The starting design is a helical minibinder of 93 residues, modelled with helices 1 and 3 against a patch of loops, helices and strand on an iron (metal) dependent repressor of the DtxR family from Bacillota.

Target: MISVNSSRENYIQAIYRLSSEVGYTTNKEISDFFKISKSSASEMVKKLKSENYLEVENKQISLTNEGVELAEKIISAHRIWEYFLSEYLDMSLEEIHKQSDLLEHVTDDELLEKLNKFLNYPKKCPCGEIIYENK

Starting design: STEAEAELERIHEETEELFDQLEEQGKRGENSAASLEARIARTKELMVALAAAKEAFEAEVTDPKKLRKVGRKFDLVMQLLEDLLEDLEEALQ

Modelled complex:
């Protein structure tokens, strides 16, 4: 059950993670991450570049400022849900990650803000990761 | 491992220059077979040099965090060289 936005958001989030240490990633890393062909990864990279989420220079793929903002919003939604599920519901760590992975893609701005306000704008998830929305 | 890391950076920089050269000479129609063959040979030399530098790095460094981070940089540049080689061979066809 992956919408068009969910697929784009998954790529942006993966590229954010893959590029974090050295500032870029490659088409091979993306295709390996998703277990798809290089050509399929290249098509999505071209699409996201045309939408101003990616930069590509000498086969080195990185996020634009707009791409970073989108990635951090998605990651924030994920971590805010993890905080809620961890602090208010007695779920296994595996189930918390599974549910937060699903919820991050379907949480619009209004729901995220109301949830965030209810939780008093936590700066970190229980695992110590930064919630970028509240930094 | 500072020598291996310096070699990594030198190879990365030369790889970027070779990408730029391929693009620029392609625009001018100046990619002769001899020029492309020379650049293919250079690219393969860089791949050998990078692999040797990575082995030297791994033999010298014991810190698991550094092995992971810098090792990944070696792997990424190898992927760029593989892509460059593919582009050069395609241009030669």
């Amino acid at each position: 059950m992956i919408s068009v936005n969910s697929s784009r958001e998954n790529y942006i989030q993966a590229i954010y993670r893959l590029s974090s240490e050295v500032g870029y990633t490659t088409n091979k890393e993306i295709s390996d991450f998703f277990k798809i062909s290089k050509s399929s990864a290249s098509e999505m990279v071209k699409k996201l570049k045309s939408e101003n989420y990616l930069e590509v220079e000498n086969k080195q793929i990185s996020l634009t400022n707009e791409g970073v903002e989108l990635a951090e919003k998605i990651i924030s939604a994920h971590r805010i849900w993890e905080y809620f599920l961890s602090e208010y519901l007695d779920m296994s760590l595996e189930e918390i990650h599974k549910q937060s992975d699903l919820l991050e893609h379907v949480t619009d701005d209004e729901l995220l803000e109301k949830l965030n306000k209810f939780l008093n704008y936590p700066k970190k998830c229980p695992c110590g990761e930064i919630i970028y929305e509240n930094k | 491992s500072t020598e291996a890391e310096a070699e990594l950076e030198r190879i990365h920089e030369e790889t970027e220059e070779l990408f730029d050269q391929l693009e620029e000479q392609g625009k001018r129609g100046e990619n002769s077979a001899a020029s492309l063959e020379a650049r293919i040979a250079r690219t393969k030399e860089l791949m050998v040099a990078l692999a040797a530098a990575k082995e030297a790095f791994e033999a010298e460094v014991t810190d698991p965090k550094k092995l992971r981070k810098v090792g990944r940089k070696f792997d990424l540049v190898m992927q760029l060289l593989e892509d460059l080689l593919e582009d050069l061979e395609e241009a030669l066809q």

All structures and effects here are computed, and none is measured. Each mutant is built on and compared with the template, the best design so far. Substitutions are always in the binder.

## Mutant 1

Q: What does Arg72→Lys + Leu76→Trp do in helix 3?

A: It is predicted to be very damaging, leaving no reliable pose. Arg72 forms salt bridges with target Glu21 and Glu29 and hydrogen-bonds to the Leu18 backbone; Leu76 packs on target Val22, Tyr24 and Glu29. Lysine may not bridge so many partners, or tryptophan may be too bulky.

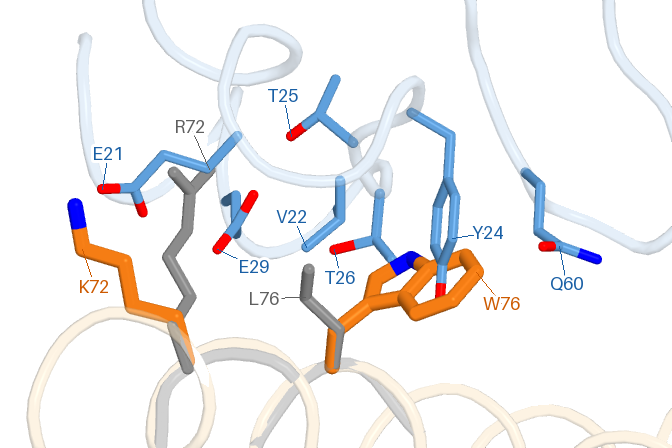
Arg72→Lys + Leu76→Trp on the template's pose near target Glu21, Tyr24 and Glu29, with old side chains gray, new ones orange and target residues blue. These views use one predicted model apiece and draw its polar contacts as dashes; the text goes by what most predictions agree on, which may be fewer bonds.

## Mutant 2

Q: How does Leu76→Ile + Leu80→Asn fare?

A: The calculation strongly disfavors it, and placement becomes uncertain. Both leucines touch target Tyr24, and Leu80 also meets Lys59 and Gln60. Earlier branching at 76 or a polar amide at 80 could spoil this nonpolar packing.

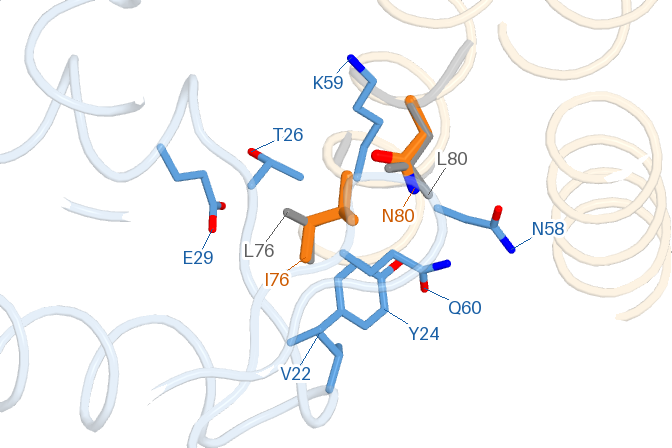
Leu76→Ile + Leu80→Asn on the template's pose near target Val22, Tyr24 and Lys59.

## Mutant 3

Q: What about Gln79→Glu, in helix 3?

A: It is predicted to be damaging, with no dependable pose. Gln79 hydrogen-bonds to target Thr26 and rests against Lys28. An acid might seem to suit that lysine, so these contacts do not explain the loss.

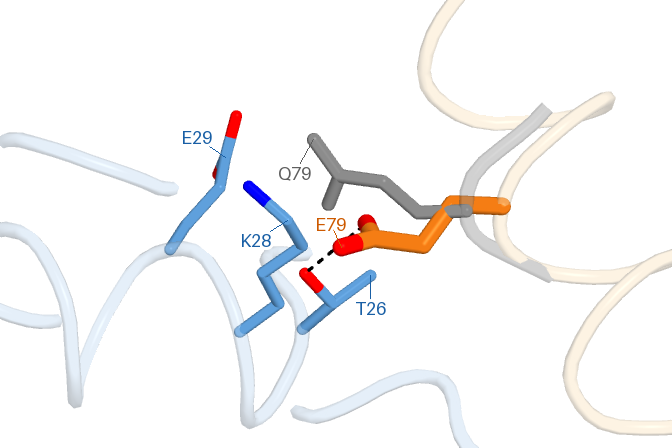
Gln79→Glu near target Thr26, Lys28 and Glu29.

## Mutant 4

Q: What follows from His12→Gln + Leu80→Asn?

A: A large predicted loss, with the docking unresolved. His12, in helix 1, packs on target Tyr24 and hydrogen-bonds to Gln60. The mutant removes both its ring and Leu80's nonpolar surface from that tyrosine, and either could be responsible.

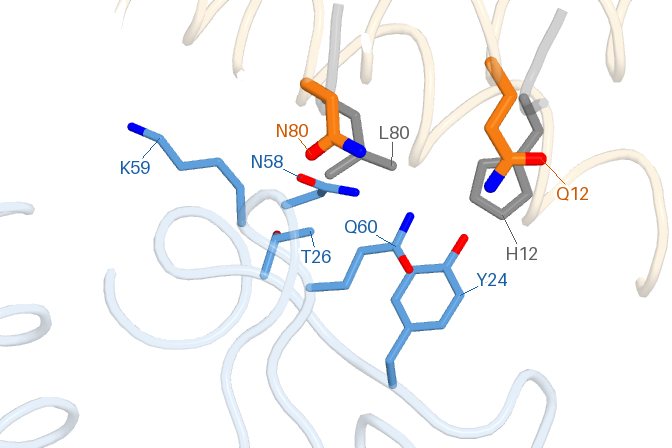
His12→Gln + Leu80→Asn near target Tyr24, Lys59 and Gln60.

## Mutant 5

Q: What does Glu13→Lys do in helix 1?

A: It is favored by the calculation and becomes the template. Neither side chain touches the target steadily, so contacts offer no explanation; the charge reversal may act indirectly.

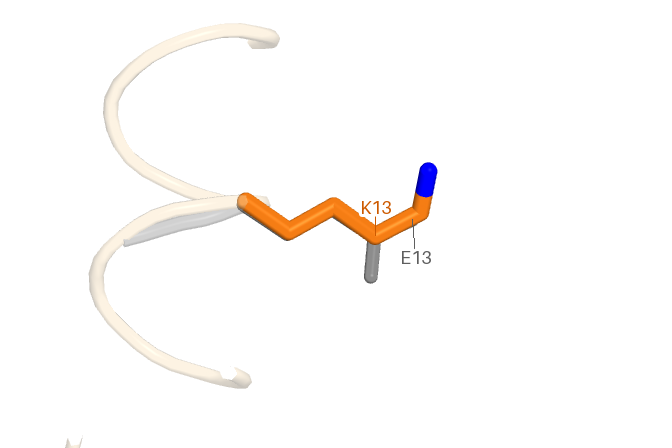
Glu13→Lys, with no target residue close enough to draw.

## Mutant 6

Q: How is Gln79→Tyr received?

A: It is heavily disfavored, and the model cannot place the binder with confidence. A large ring may fit poorly where glutamine meets target Thr26 and Lys28.

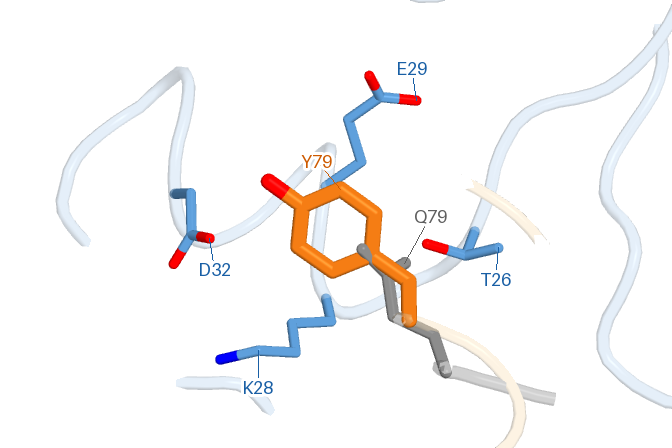
Gln79→Tyr near target Thr26, Lys28 and Asp32.

## Mutant 7

Q: What comes of Glu16→Gln + Asp20→Met, in helix 1?

A: The pair is predicted to be very damaging, and no clear pose emerges. Glu16 hydrogen-bonds to target Gln60, and Asp20 to Asn58. Methionine removes a charge close to target Glu57 but cannot form a comparable hydrogen bond. The two effects cannot be separated.

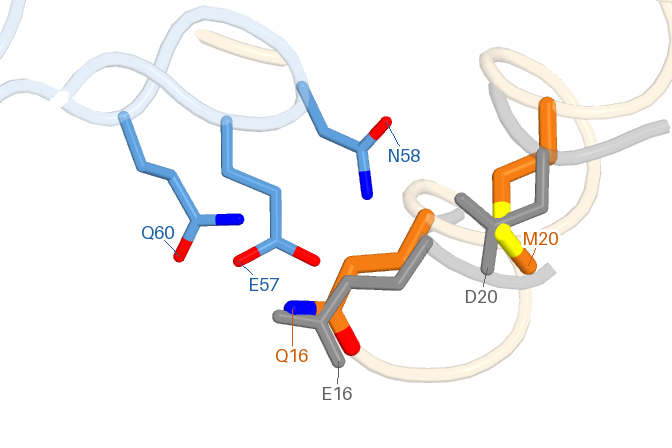
Glu16→Gln + Asp20→Met near target Glu57, Asn58 and Gln60.

## Mutant 8

Q: And Asp20→Gln + Leu50→Thr?

A: This is predicted to be advantageous, and both substitutions enter the template. Gln20 only grazes target Asn58, giving up the hydrogen bond, but it stays polar without a like charge beside Glu57. That relief may help, although position 50, in helix 2, could contribute despite having no steady target contact.

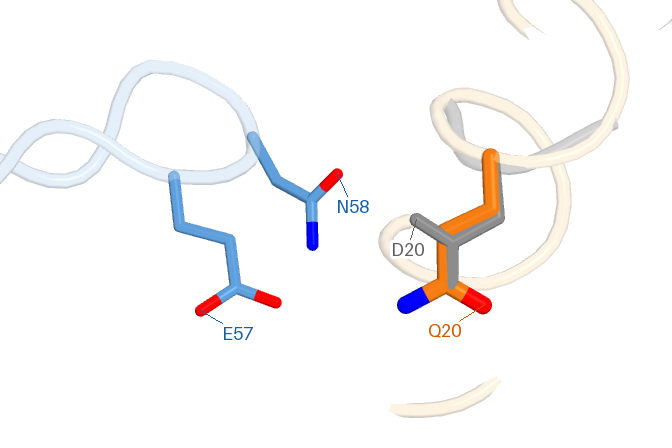
Asp20→Gln near target Glu57 and Asn58.

## Mutant 9

Q: What is the effect of Phe19→Met + Leu80→Tyr?

A: The calculation strongly disfavors it and settles on no pose. Phe19, in helix 1, lies against target Asn58 and Lys59, while Leu80 meets Lys59 from helix 3. Losing a flat ring at 19 or adding one at 80 may upset that fit.

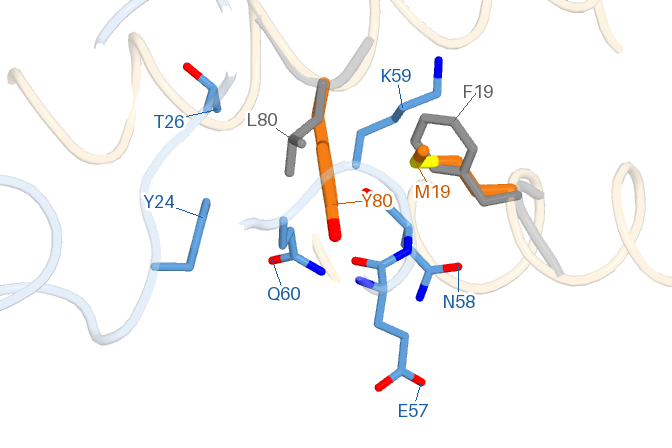
Phe19→Met + Leu80→Tyr on the template's pose near target Tyr24, Asn58 and Lys59.

## Mutant 10

Q: How does Glu16→Gln + Asp83→Arg compare?

A: It is predicted to be highly damaging, with an unreliable pose. In this template Glu16 touches target Asn58 and bonds to Gln60, while Asp83, in helix 3, packs on Lys59. Arginine could repel that lysine, but Gln16 may share the blame.

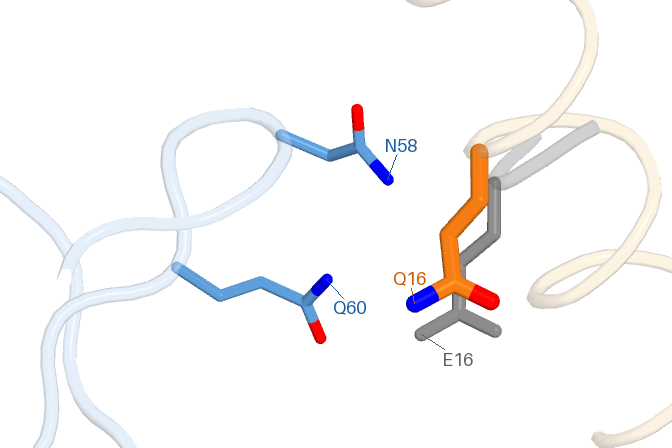
Glu16→Gln near target Asn58 and Gln60.

## Mutant 11

Q: What happens with Glu16→Lys + Asp87→Glu?

A: It is sharply disfavored, and the binder's position is left in doubt. Lysine cannot accept a hydrogen bond from target Gln60 as Glu16 could. Glu87 keeps its charge, but its extra length may disturb helix 3's salt bridge to target Lys59.

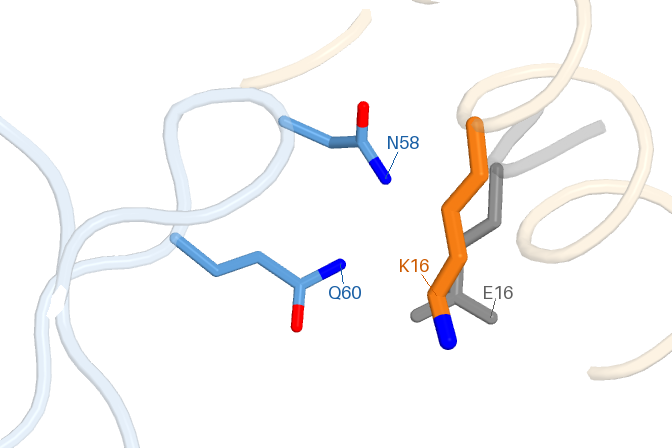
Glu16→Lys near target Asn58 and Gln60.

## Mutant 12

Q: What does Val77→Trp do in helix 3?

A: It is predicted to be very damaging, yielding no trustworthy pose. Val77 just brushes target Tyr24. A much larger side chain may crowd that ring or the binder's own helices.

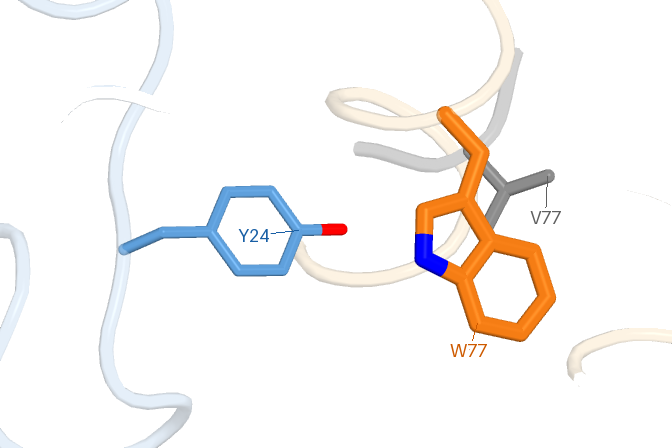
Val77→Trp on the template's pose near target Tyr24.

## Mutant 13

Q: How does Glu16→Asp + Gln79→Asp perform?

A: The calculation favors it, and the template takes both. Asp16 hydrogen-bonds to target Asn58 as well as Gln60. Asp79 keeps the Thr26 bond and Lys28 contact, and now packs on Thr26, as does binder Leu80. Shorter side chains may allow a closer fit, though neither can be credited alone.

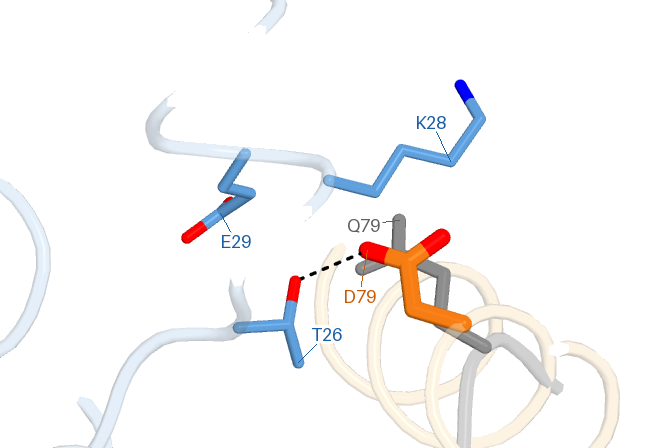
Gln79→Asp near target Thr26, Lys28 and Glu29.

## Mutant 14

Q: What about Ala6→Glu + Asp83→Gln?

A: It is predicted to be tolerated, with no real change, so the template stays. Position 6, in helix 1, has no steady target contact either way. Gln83 still packs on target Lys59 but loses the salt bridge Asp83 now makes with Lys38, suggesting that bridge is dispensable.

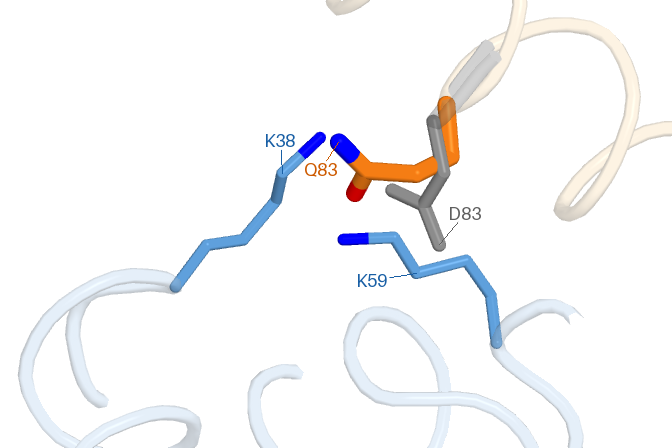
Asp83→Gln near target Lys38 and Lys59.

## Mutant 15

Q: What results from Arg72→Ile + Asp83→Arg?

A: It is strongly disfavored, and the binder docks differently. Ile72 packs on target Asn10, Tyr11 and Phe34, replacing arginine's links to Leu18, Glu21 and Glu29. Arg83 leaves target Lys38 and Lys59 for a like charge, Lys46. Poorer charge matching at either position could explain the move.

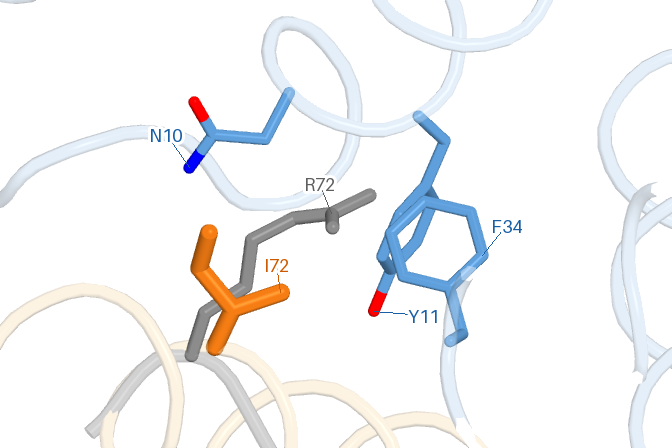
Arg72→Ile near target Asn10, Tyr11 and Phe34, with the old binder laid onto the new pose.

## Mutant 16

Q: How does Val77→Leu + Asp79→Glu turn out?

A: It is predicted to be damaging. Leu77, like valine, only skims target Tyr24. Glu79 keeps the Thr26 hydrogen bond and Lys28 contact, but binder residues 79 and 80 stop packing on Thr26, and Asp83 loses Lys38 and Lys59. Added bulk at either position may hold helix 3 away.

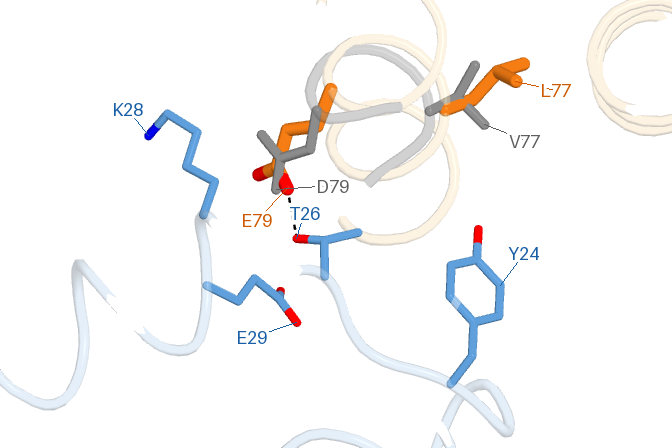
Val77→Leu + Asp79→Glu near target Tyr24, Thr26 and Lys28.

## Mutant 17

Q: What does Asp16→Asn + Glu82→Tyr do?

A: The calculation finds it about neutral, and the template is retained. Asn16 keeps the hydrogen bond to target Gln60 but not Asn58. Tyr82, in helix 3, loses glutamate's faint contact with target Lys28. Neither lost contact appears essential.

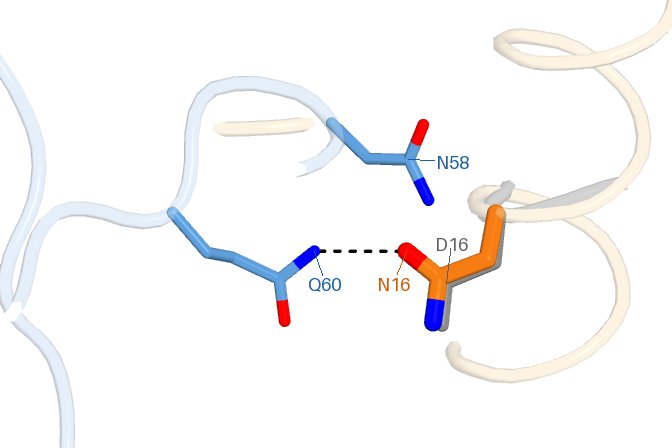
Asp16→Asn near target Asn58 and Gln60.

## The final design

The best design is mutant 13, carrying Glu13→Lys + Glu16→Asp + Asp20→Gln + Leu50→Thr + Gln79→Asp. It is predicted to be far better than the start, with a confidently modelled interface.

Final design: STEAEAELERIHKETDELFQQLEEQGKRGENSAASLEARIARTKELMVATAAAKEAFEAEVTDPKKLRKVGRKFDLVMDLLEDLLEDLEEALQ

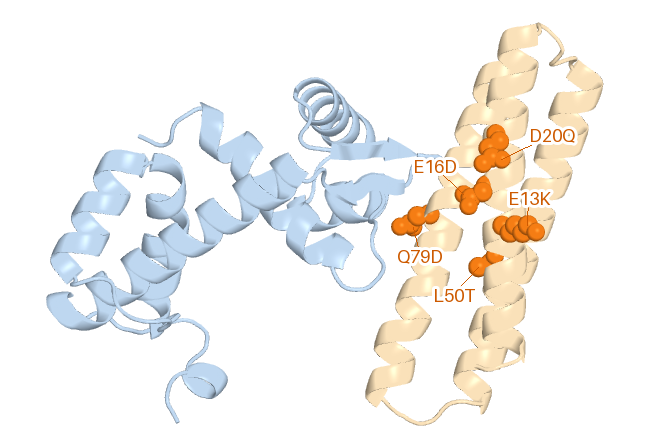
The final complex, target pale blue and binder pale orange, with side chains that differ from the start as orange spheres.

## What this target wants

The predictions favor keeping binder Leu76, Leu80 and His12 around target Tyr24, and Phe19 against Asn58 and Lys59. They favor matched charges along helix 3: Arg68 and Arg72 toward target Glu21, Arg72 also toward Glu29, and acids at 83, 86 and 87 toward Lys38 and Lys59, though glutamine is tolerated at 83. Most of these positions changed only in pairs, and 68 and 86 never changed, so their individual importance is uncertain.

Short polar side chains appear to suit two sites: aspartate or asparagine at binder position 16, facing target Gln60, and aspartate at 79, facing Thr26. Neutral glutamine at 20, near target Glu57, and lysine at 13 also belong to the favored design.

The predictions argue against tryptophan at 77 and tyrosine or glutamate at 79. On paired evidence, they also discourage large rings at 76 or 80, asparagine at 80, glutamine or lysine at 16, arginine at 83, and replacing Arg72.